Researcher: The target is a putative nucleotidyltransferase from Halanaerobium: MSKKYPLLFKDSKKEEKEKRRQEALTKAKEAAKVLKEKYKAEKVVLFGSVLDQDRFYLRSDVDLAVFGLKDELFYKAYAEVMNILSGFEVDLLDYKECRESFKKEIKERGVEL

The starting binder is an antibody Fv: VH: QVQLQESGPGLVKPSETLSLTCTVSGFSASDYSMHWVRQAPGKGLEWLGVIADAGNKFYNTPFTSRLTISVDTSKNQFSLKLSSVTAADTAVYYCARPLGLYLLHWGQGTLVTVSS VL: EIVLTQSPDFQSVTPKEKVTITCRASQSVRESLHWYQQKPDQSPKLLIKHADKLVSGIPSRFSGSGSGTDFTLTINSLEAEDAATYYCQQSLRLPLTFGQGTKLEIK

Structure prediction before any mutation:
């Protein structure tokens, strides 16, 4: 009985963070579909803390790396992504401009959407 | 070839709405986003917002209630309105076209003075 | 919002000297940091993109370095035409932000 009540209090906060993380994942998938279908990006990779329920906080940002997006389209795409991910801070990275060590991290630890 | 030209009223009274246009050539307004940046006299650059199209805009936080950015693709024009202006809104206003994640092409800027 | 703080605010410099300008971000911007030059009564002009990539047509005396929170613009042998104000700008996330600027004057 007493163990459940302290855990329910902690679970409530953990549950709120996990609900927000799941919202971010859902909206990131919607954003990736738009990036690929409308803006003809080659692929979209989600990375960073959103992938780890123990590291994603209520104020955490959503990190997306975009492959093969034409330079002239970048801010058009970014503005639309921000509308889809309304309520989240979004880091939109251009994969080809990343340093080689970070490119490796994205490919090895990211999740293709 | 790529050219951006800001135009506006020069002088606006406090509490009124500042209205600017950015006329572009060498590209279609439908193909690029447009950023607006301002610079108070003797001060640094301040980013105001970006527009991709009518439904896809992002405004810098201090301006979300006062700023409206729009595009008219038939006229190859971007527009900015800033309501309820004060002396703090006196600045040179620029439109800037991005390439990738940086602002490559800038207009020459237009000075707007807010004074009674 | 990511705040960019430049140093110094002003510097009076002698031609042919090496000049270093720094930009510190309030949180990591990785390599998403760009440098602009603005001469009096002119629009900003892009010099360096993505921390260390020289823009085509910019003289090779300009270089950039850094990642994360600490960035540097270097003018390796200053020329008189380099008298201007220099700004860093981050593009990791919206809203975009600029540093407060560094003004270089020729002695």
């Amino acid at each position: 009985m007493s163990k459940k009540y302290p855990l329910l209090f902690k679970d409530s906060k953990k549950e709120e963070k996990e609900k927000r993380r799941q919202e971010a994942l859902t909206k990131a998938k919607e954003a990736a579909k738009v990036l690929k279908e409308k803006y003809k990006a080659e692929k979209v990779v989600l990375f960073g803390s959103v992938l780890d329920q123990d590291r994603f906080y209520l104020r955490s940002d959503v990190d997306l790396a975009v492959f093969g997006l034409k330079d002239e389209l970048f801010y058009k795409a970014y503005a639309e992504v921000m509308n889809i991910l309304s309520g989240f801070e979004v880091d939109l990275l251009d994969y080809k401009e990343c340093r080689e060590s970070f490119k490796k991290e994205i490919k090895e630890r990211g999740v293709e959407l | 070839q790529v050219q951006l030209q800001e135009s506006g009223p020069g002088l606006v009274k406090p509490s009124e709405t500042l209205s600017l246009t950015c006329t572009v050539s060498g590209f279609s307004a439908s193909d690029y986003s447009m950023h607006w940046v301002r610079q108070a006299p003797g001060k640094g650059l301040e980013w105001l917002g970006v527009i991709a199209d009518a439904g896809n805009k992002f405004y810098n936080t201090p301006f979300t209630s006062r700023l409206t950015i729009s595009v008219d693709t038939s006229k190859n024009q971007f527009s900015l309105k800033l309501s309820s202006v004060t002396a703090a809104d006196t600045a040179v206003y620029y439109c800037a076209r991005p390439l990738g994640l940086y602002l490559l092409h800038w207009g020459q800027g237009t000075l707007v003075t807010v004074s009674s | 919002e990511i705040v960019l703080t430049q140093s110094p605010d002003f510097q009076s410099v002698t031609p042919k000297e090496k000049v270093t300008i720094t930009c510190r971000a309030s949180q990591s911007v990785r390599e998403s940091l760009h440098w602009y030059q603005q001469k009096p009564d002119q629009s900003p002009k892009l010099l360096i993109k993505h921390a260390d990539k020289l823009v085509s047509g910019i003289p090779s005396r300009f270089s950039g370095s850094g990642s994360g929170t600490d960035f540097t613009l270097t003018i390796n042998s200053l020329e008189a035409e380099d008298a201007a104000t220099y700004y860093c700008q981050q593009s990791l996330r919206l809203p975009l932000t600029f540093g407060q600027g560094t003004k270089l004057e020729i002695k």

Where do they meet?

Modeller: The structures and every shift in binding are computed predictions, unconfirmed by experiment. Numbering is sequential along each chain, and antibody residues are marked heavy or light.

The heavy loops cover a helical stretch of the target from Asp71 to Asn83, including Tyr75 and Lys76. The light loops reach target Tyr78, the acidic Asp61 and Asp91, and a patch around Glu97, Arg99 and Phe102. Each trial is compared with the parent, the best design so far.

Researcher: What does light serine 91 to glycine do?

Modeller: This CDR-L3 serine only grazes target Tyr75. Predicted binding is weaker. Glycine makes no lasting contact, packing around Tyr75 rearranges, and the heavy backbone loses hydrogen bonds to target Lys76 and Asn83. The serine may help shape the surrounding site.

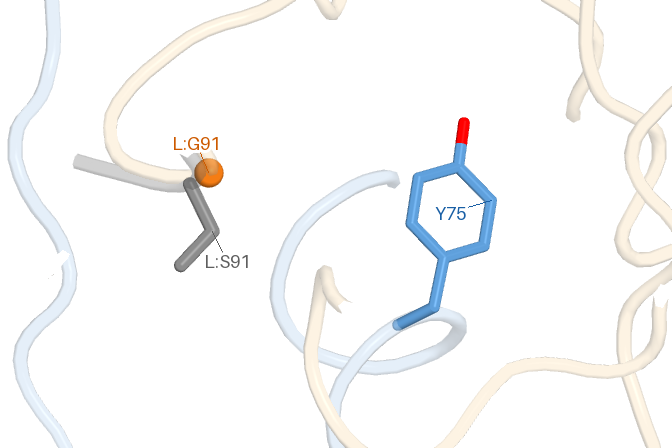
Light serine 91 to glycine beside target Tyr75, with the old side chain gray, the new residue orange and the target blue. Only one of the repeated predictions is pictured each time, with dashes for its possible hydrogen bonds; the text goes by what most predictions agree on, which may be fewer bonds.

Researcher: And heavy asparagine 56 to arginine with light arginine 30 to leucine?

Modeller: The asparagine, in CDR-H2, lies against target Ala79 and Glu80 and hydrogen-bonds to Asn83. The CDR-L1 arginine rests on target Leu93 and Phe102. The pair makes predicted binding much weaker, and the complex is too uncertain to show why.

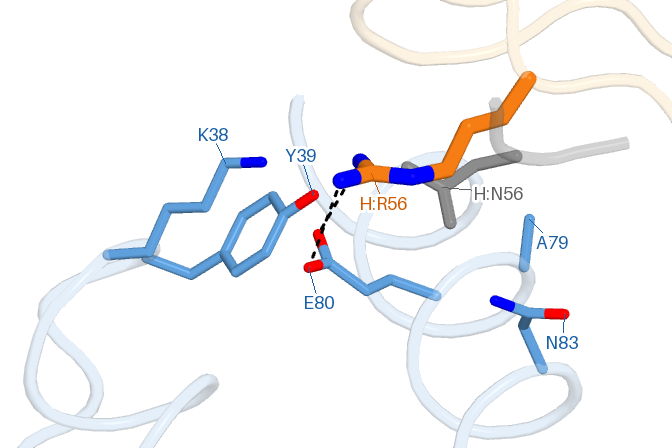
Heavy asparagine 56 to arginine, with target Ala79, Glu80 and Asn83.

Researcher: What about heavy alanine 52 to isoleucine with heavy glycine 100 to arginine?

Modeller: The CDR-H2 alanine touches target Lys76 and bonds to it through its own backbone, while the CDR-H3 glycine shares a backbone hydrogen bond with target Asp71. Predicted binding is far weaker, with no reliable pose. Added bulk may disrupt a close backbone approach, but either substitution could be responsible.

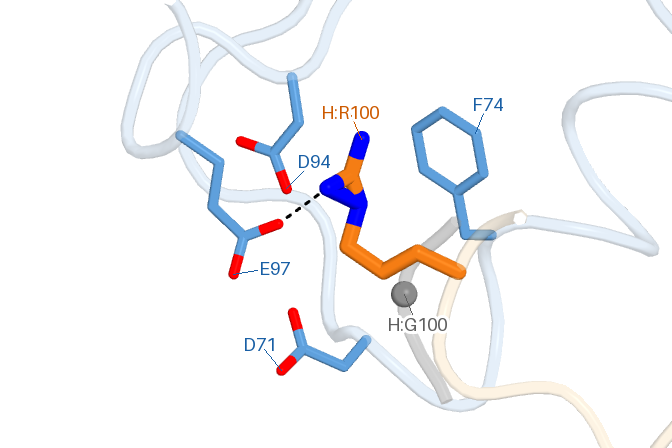
Heavy glycine 100 to arginine, with target Asp71, Phe74, Asp94 and Glu97.

Researcher: Heavy aspartate 31 to threonine?

Modeller: This CDR-H1 aspartate skims target Glu72, Leu73 and Lys76. Predicted binding is essentially unchanged, so the parent stays. Threonine is just as peripheral, which probably explains the tolerance. Elsewhere, light Leu92 gains a backbone hydrogen bond with target Leu92, and light Glu31 loses its salt bridge to target Arg99.

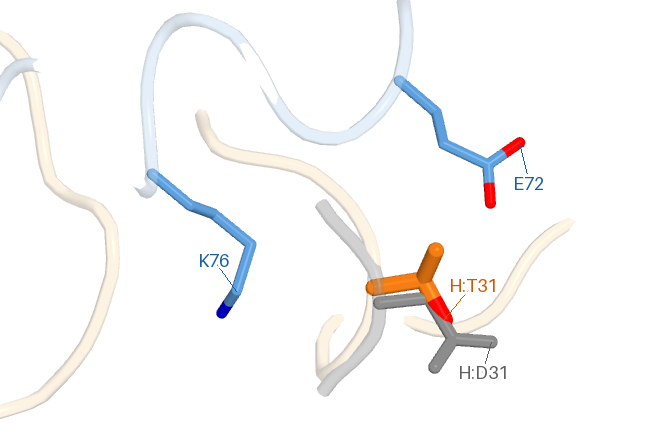
Heavy aspartate 31 to threonine, with target Glu72 and Lys76.

Researcher: How does light leucine 92 to tryptophan fare?

Modeller: This CDR-L3 leucine sits against target Asp91 and Leu93, and its backbone hydrogen-bonds to target Tyr78. Much weaker binding is predicted. The new contacts are uncertain, though the large indole ring may not fit the space.

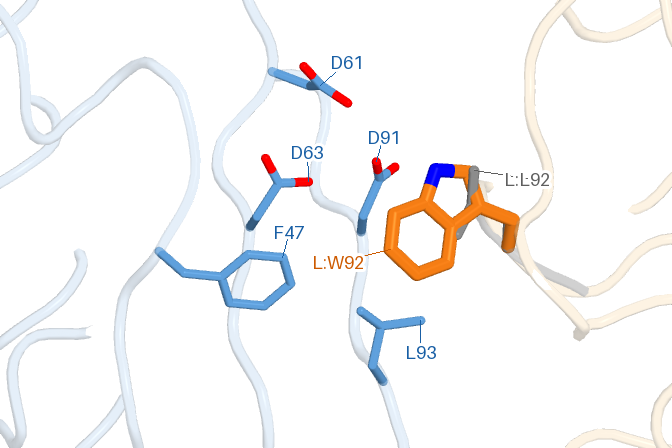
Light leucine 92 to tryptophan, laid onto the parent's pose near target Phe47, Asp91 and Leu93.

Researcher: And heavy leucine 99 to lysine?

Modeller: The leucine, in CDR-H3, contacts target Asp71 and Glu72. Predicted binding becomes far weaker, and no dependable pose emerges. A positive charge would seem to suit those acids, so the contacts do not explain this.

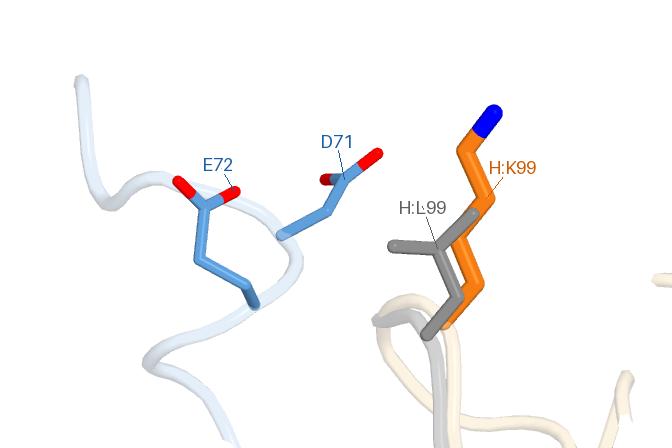
Heavy leucine 99 to lysine, with target Asp71 and Glu72.

Researcher: What about heavy lysine 57 to asparagine?

Modeller: This CDR-H2 lysine hardly reaches target Asn83. Predicted binding is stronger, and the variant becomes the parent. Asparagine has no stable target contact, so the effect is probably indirect. Light Glu31 gains a hydrogen bond to the backbone of target Arg99, light Leu92 pairs backbones with target Leu92, and light Leu94 meets target Tyr75. Meanwhile, heavy Gly55 lets go of target Asn83, and heavy Asn56 of target Glu80.

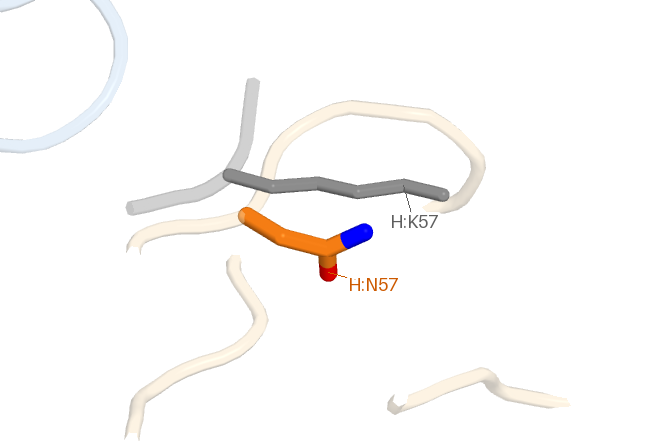
Heavy lysine 57 to asparagine, with no target residue near enough to draw.

Researcher: Heavy serine 33 to tyrosine with heavy histidine 35 to valine?

Modeller: Both CDR-H1 residues lie against target Tyr75. The result is much weaker predicted binding, without a trustworthy structure. Enlarging one side chain and shrinking the other may spoil the fit around that ring.

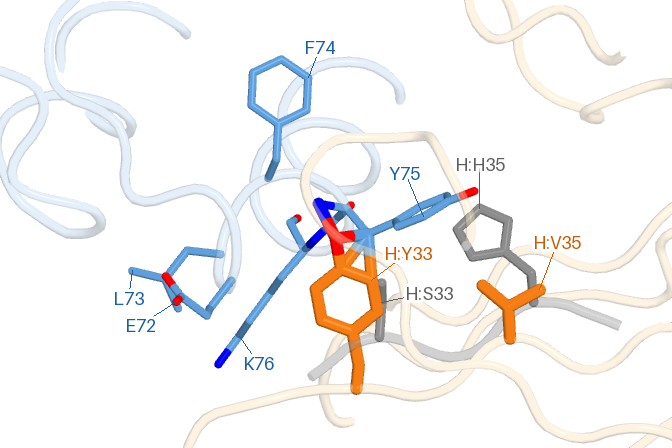
Heavy serine 33 to tyrosine and histidine 35 to valine, with target Glu72 through Lys76.

Researcher: What happens with light leucine 92 to methionine and light arginine 93 to glutamate?

Modeller: The leucine touches target Asp91 and Leu93, with backbone bonds to target Tyr78 and Leu92. The arginine forms salt bridges with target Asp61 and Asp91. Predicted binding is far weaker and the pose unresolved. Glutamate plausibly repels those acids, though methionine may contribute too.

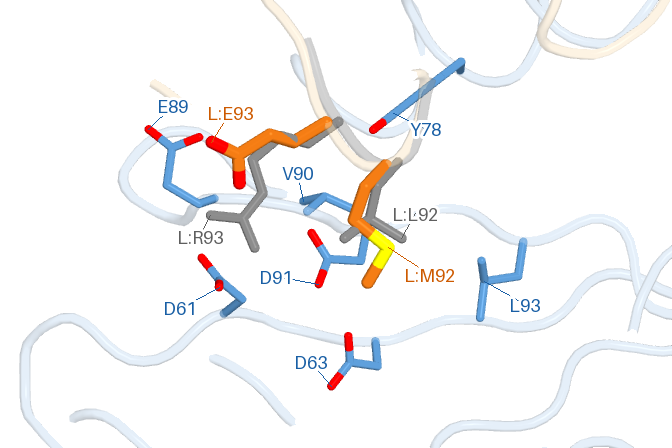
Light leucine 92 to methionine and arginine 93 to glutamate, laid onto the parent's pose near target Asp61, Tyr78, Asp91 and Leu93.

Researcher: And light arginine 93 to tryptophan, alone?

Modeller: The arginine bridges the same target aspartates, 61 and 91. Here too, predicted binding is much weaker. Tryptophan cannot be placed reliably, but a neutral ring makes no salt bridges, which suggests this acidic patch favors a positive partner.

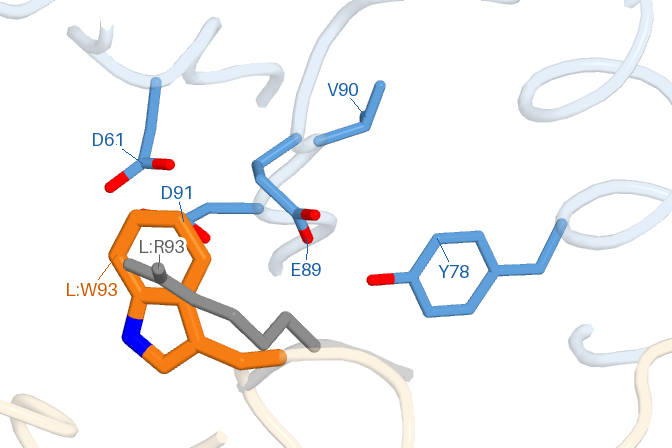
Light arginine 93 to tryptophan, laid onto the parent's pose near target Asp61, Glu89 and Asp91.

Researcher: How about heavy leucine 99 to glutamate?

Modeller: In this parent the leucine leans on target Asp71. Stronger binding is predicted, and glutamate is carried forward. It sits near the like charge of Asp71, which would ordinarily be unfavorable. As with lysine here, local charge pairing fails to account for the outcome.

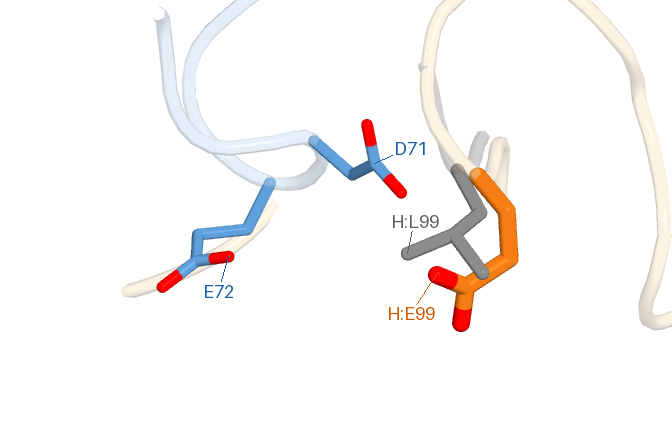
Heavy leucine 99 to glutamate, with target Asp71 and Glu72.

Researcher: Heavy alanine 52 to tyrosine?

Modeller: The alanine still touches target Lys76 and holds it with a backbone hydrogen bond. Tyrosine leaves predicted binding far weaker, with no clear pose. There is probably too little room for an aromatic ring so close to the helix.

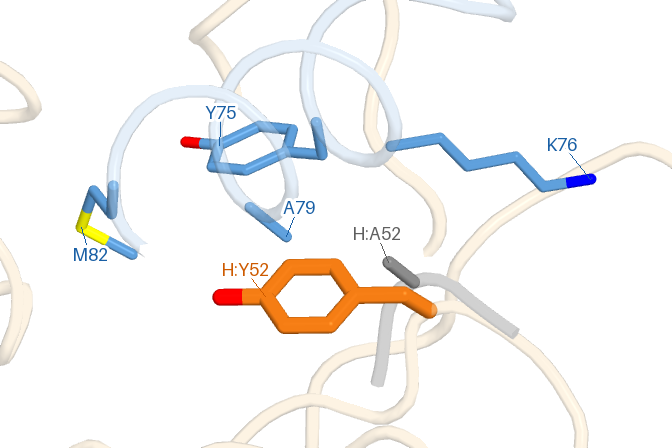
Heavy alanine 52 to tyrosine, with target Tyr75, Lys76, Ala79 and Met82.

Researcher: What of heavy proline 98 to leucine with light leucine 92 to methionine?

Modeller: The CDR-H3 proline rests against target Tyr75. The light leucine contacts target Asp91 and Leu93, its backbone bonded to Tyr78. Predicted binding comes out much weaker, and the geometry is uncertain. Losing proline may loosen its loop, but neither substitution appears alone, so the cause stays open.

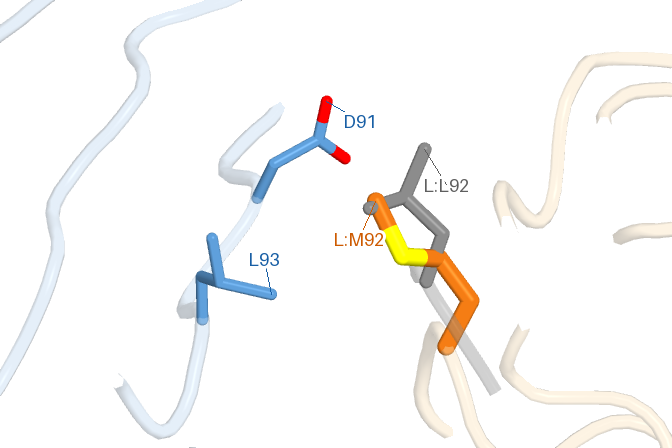
Light leucine 92 to methionine, with target Asp91 and Leu93.

Researcher: And heavy serine 33 to tyrosine with heavy histidine 35 to tyrosine?

Modeller: The serine now only brushes target Tyr75 and Lys76, while the histidine presses on Tyr75. Far weaker binding is predicted, again without a settled pose. Both variants changing this pair include heavy Tyr33, so crowding there is plausible, though loss of the histidine is equally shared.

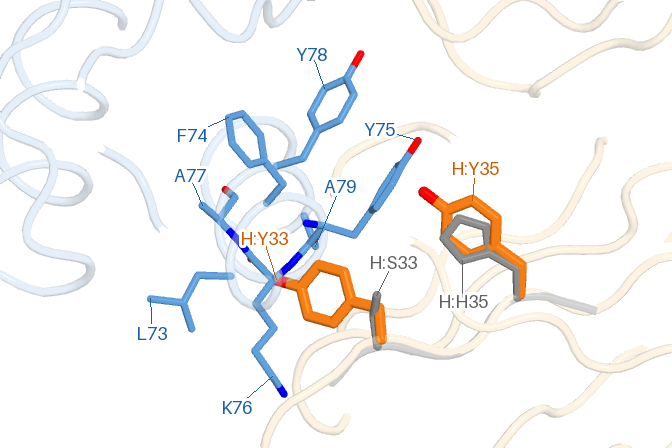
Heavy serine 33 to tyrosine and histidine 35 to tyrosine, laid onto the parent's pose near target Leu73 through Ala79.

Researcher: What about heavy alanine 52 to valine with heavy leucine 101 to serine?

Modeller: The alanine has its contact and backbone bond with target Lys76. The CDR-H3 leucine lies against target Phe74 and Tyr75, its backbone bonded to Tyr75. Predicted binding is stronger, and both substitutions enter the parent.

Valine touches target Tyr75, Lys76 and Ala79, serine still meets Phe74, and both backbone bonds survive. Heavy Phe58 also reaches target Ala79, while light Lys53 loses its salt bridge to target Glu97 and light Leu92 leaves target Leu93. Valine may fill a small gap against the helix, but the credit cannot be divided.

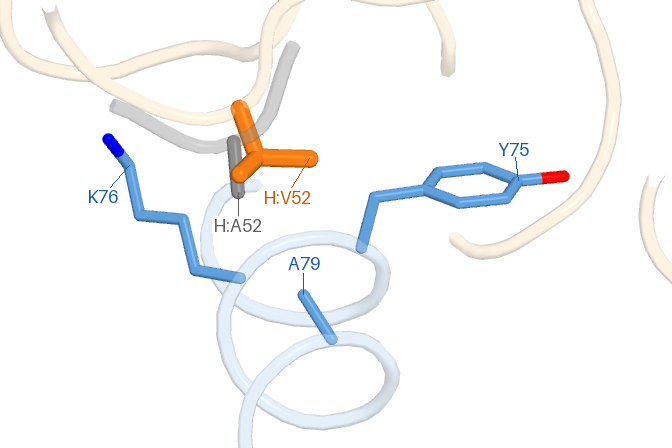
Heavy alanine 52 to valine, with target Tyr75, Lys76 and Ala79.

Researcher: Heavy serine 101 to glycine with light glutamate 31 to histidine?

Modeller: The serine touches target Phe74 and bonds through its backbone to Tyr75. The CDR-L1 glutamate contacts target Arg99 and Phe102, forming a salt bridge with Arg99 and a hydrogen bond to its backbone. This pair gives weaker predicted binding. Glycine keeps the backbone bond but loses Phe74. Histidine still touches both residues and hydrogen-bonds to Arg99, without the salt bridge. Either loss could matter.

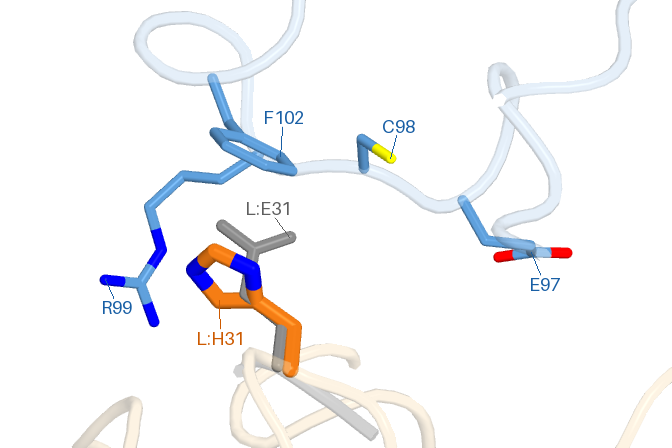
Light glutamate 31 to histidine, with target Glu97, Cys98, Arg99 and Phe102.

Researcher: And heavy serine 33 to threonine?

Modeller: The serine makes only glancing contact with target Tyr75. Predicted binding holds about level, and the parent is kept. Threonine settles against target Tyr75 and Lys76 as heavy Val52 loses touch with Tyr75, so one contact may simply replace another.

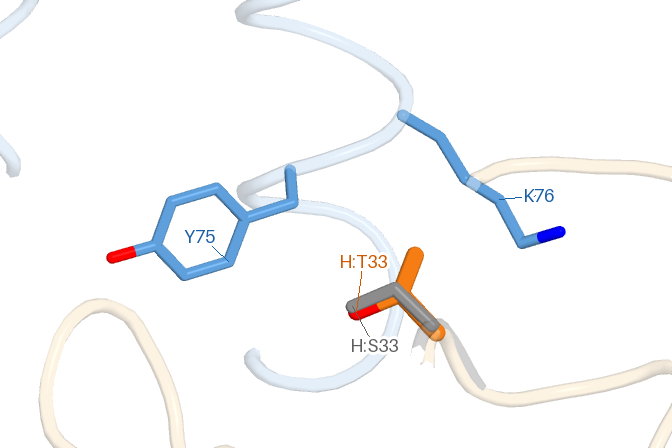
Heavy serine 33 to threonine, with target Tyr75 and Lys76.

Researcher: Which design ranks highest overall?

Modeller: The one with heavy alanine 52 to valine, lysine 57 to asparagine, leucine 99 to glutamate and leucine 101 to serine, and an unchanged light chain. Its predicted binding is far stronger than the starting design's, and its interface is modelled with confidence.

Its sequence is: VH: QVQLQESGPGLVKPSETLSLTCTVSGFSASDYSMHWVRQAPGKGLEWLGVIVDAGNNFYNTPFTSRLTISVDTSKNQFSLKLSSVTAADTAVYYCARPEGSYLLHWGQGTLVTVSS VL: EIVLTQSPDFQSVTPKEKVTITCRASQSVRESLHWYQQKPDQSPKLLIKHADKLVSGIPSRFSGSGSGTDFTLTINSLEAEDAATYYCQQSLRLPLTFGQGTKLEIK

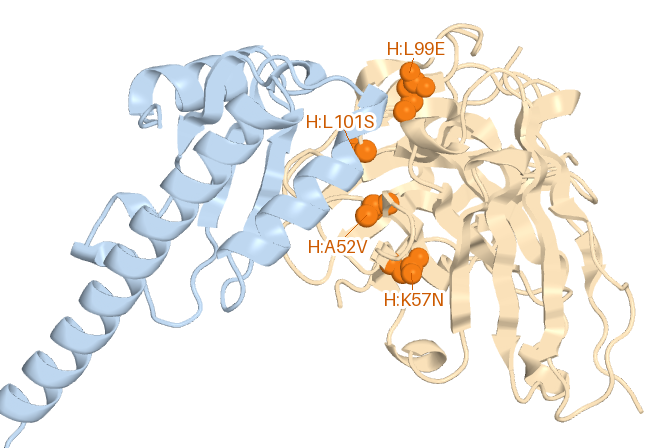
The whole final complex, with the target pale blue, the binder pale orange and side chains that differ from the start as orange spheres.

Researcher: What does this target want from a binder?

Modeller: The predictions favor a close fit around target Tyr75, supplied by heavy His35, Val52 and Pro98, with the aromatic heavy Phe58 covering target Ala79 and Met82. Compact residues suit heavy 52, 100 and 101, whose backbones bond to target Lys76, Asp71 and Tyr75, and heavy 33 accepts serine or threonine. Asparagine at heavy 57 and glutamate at heavy 99 are favored for reasons their own contacts leave unclear.

On the light chain, the predictions favor complementary charges: arginines at light 30 and 93 facing the acids around target Asp91, and acidic residues at light 31 and 52 facing target Arg99. Leucine is preferred at light 92.

They argue against large aromatics at heavy 52 and light 92 or 93, lysine at heavy 99 and glycine at light 91. Tyrosine at heavy 33, arginine at heavy 100 and glutamate at light 93 also look risky, though that evidence comes only from paired substitutions.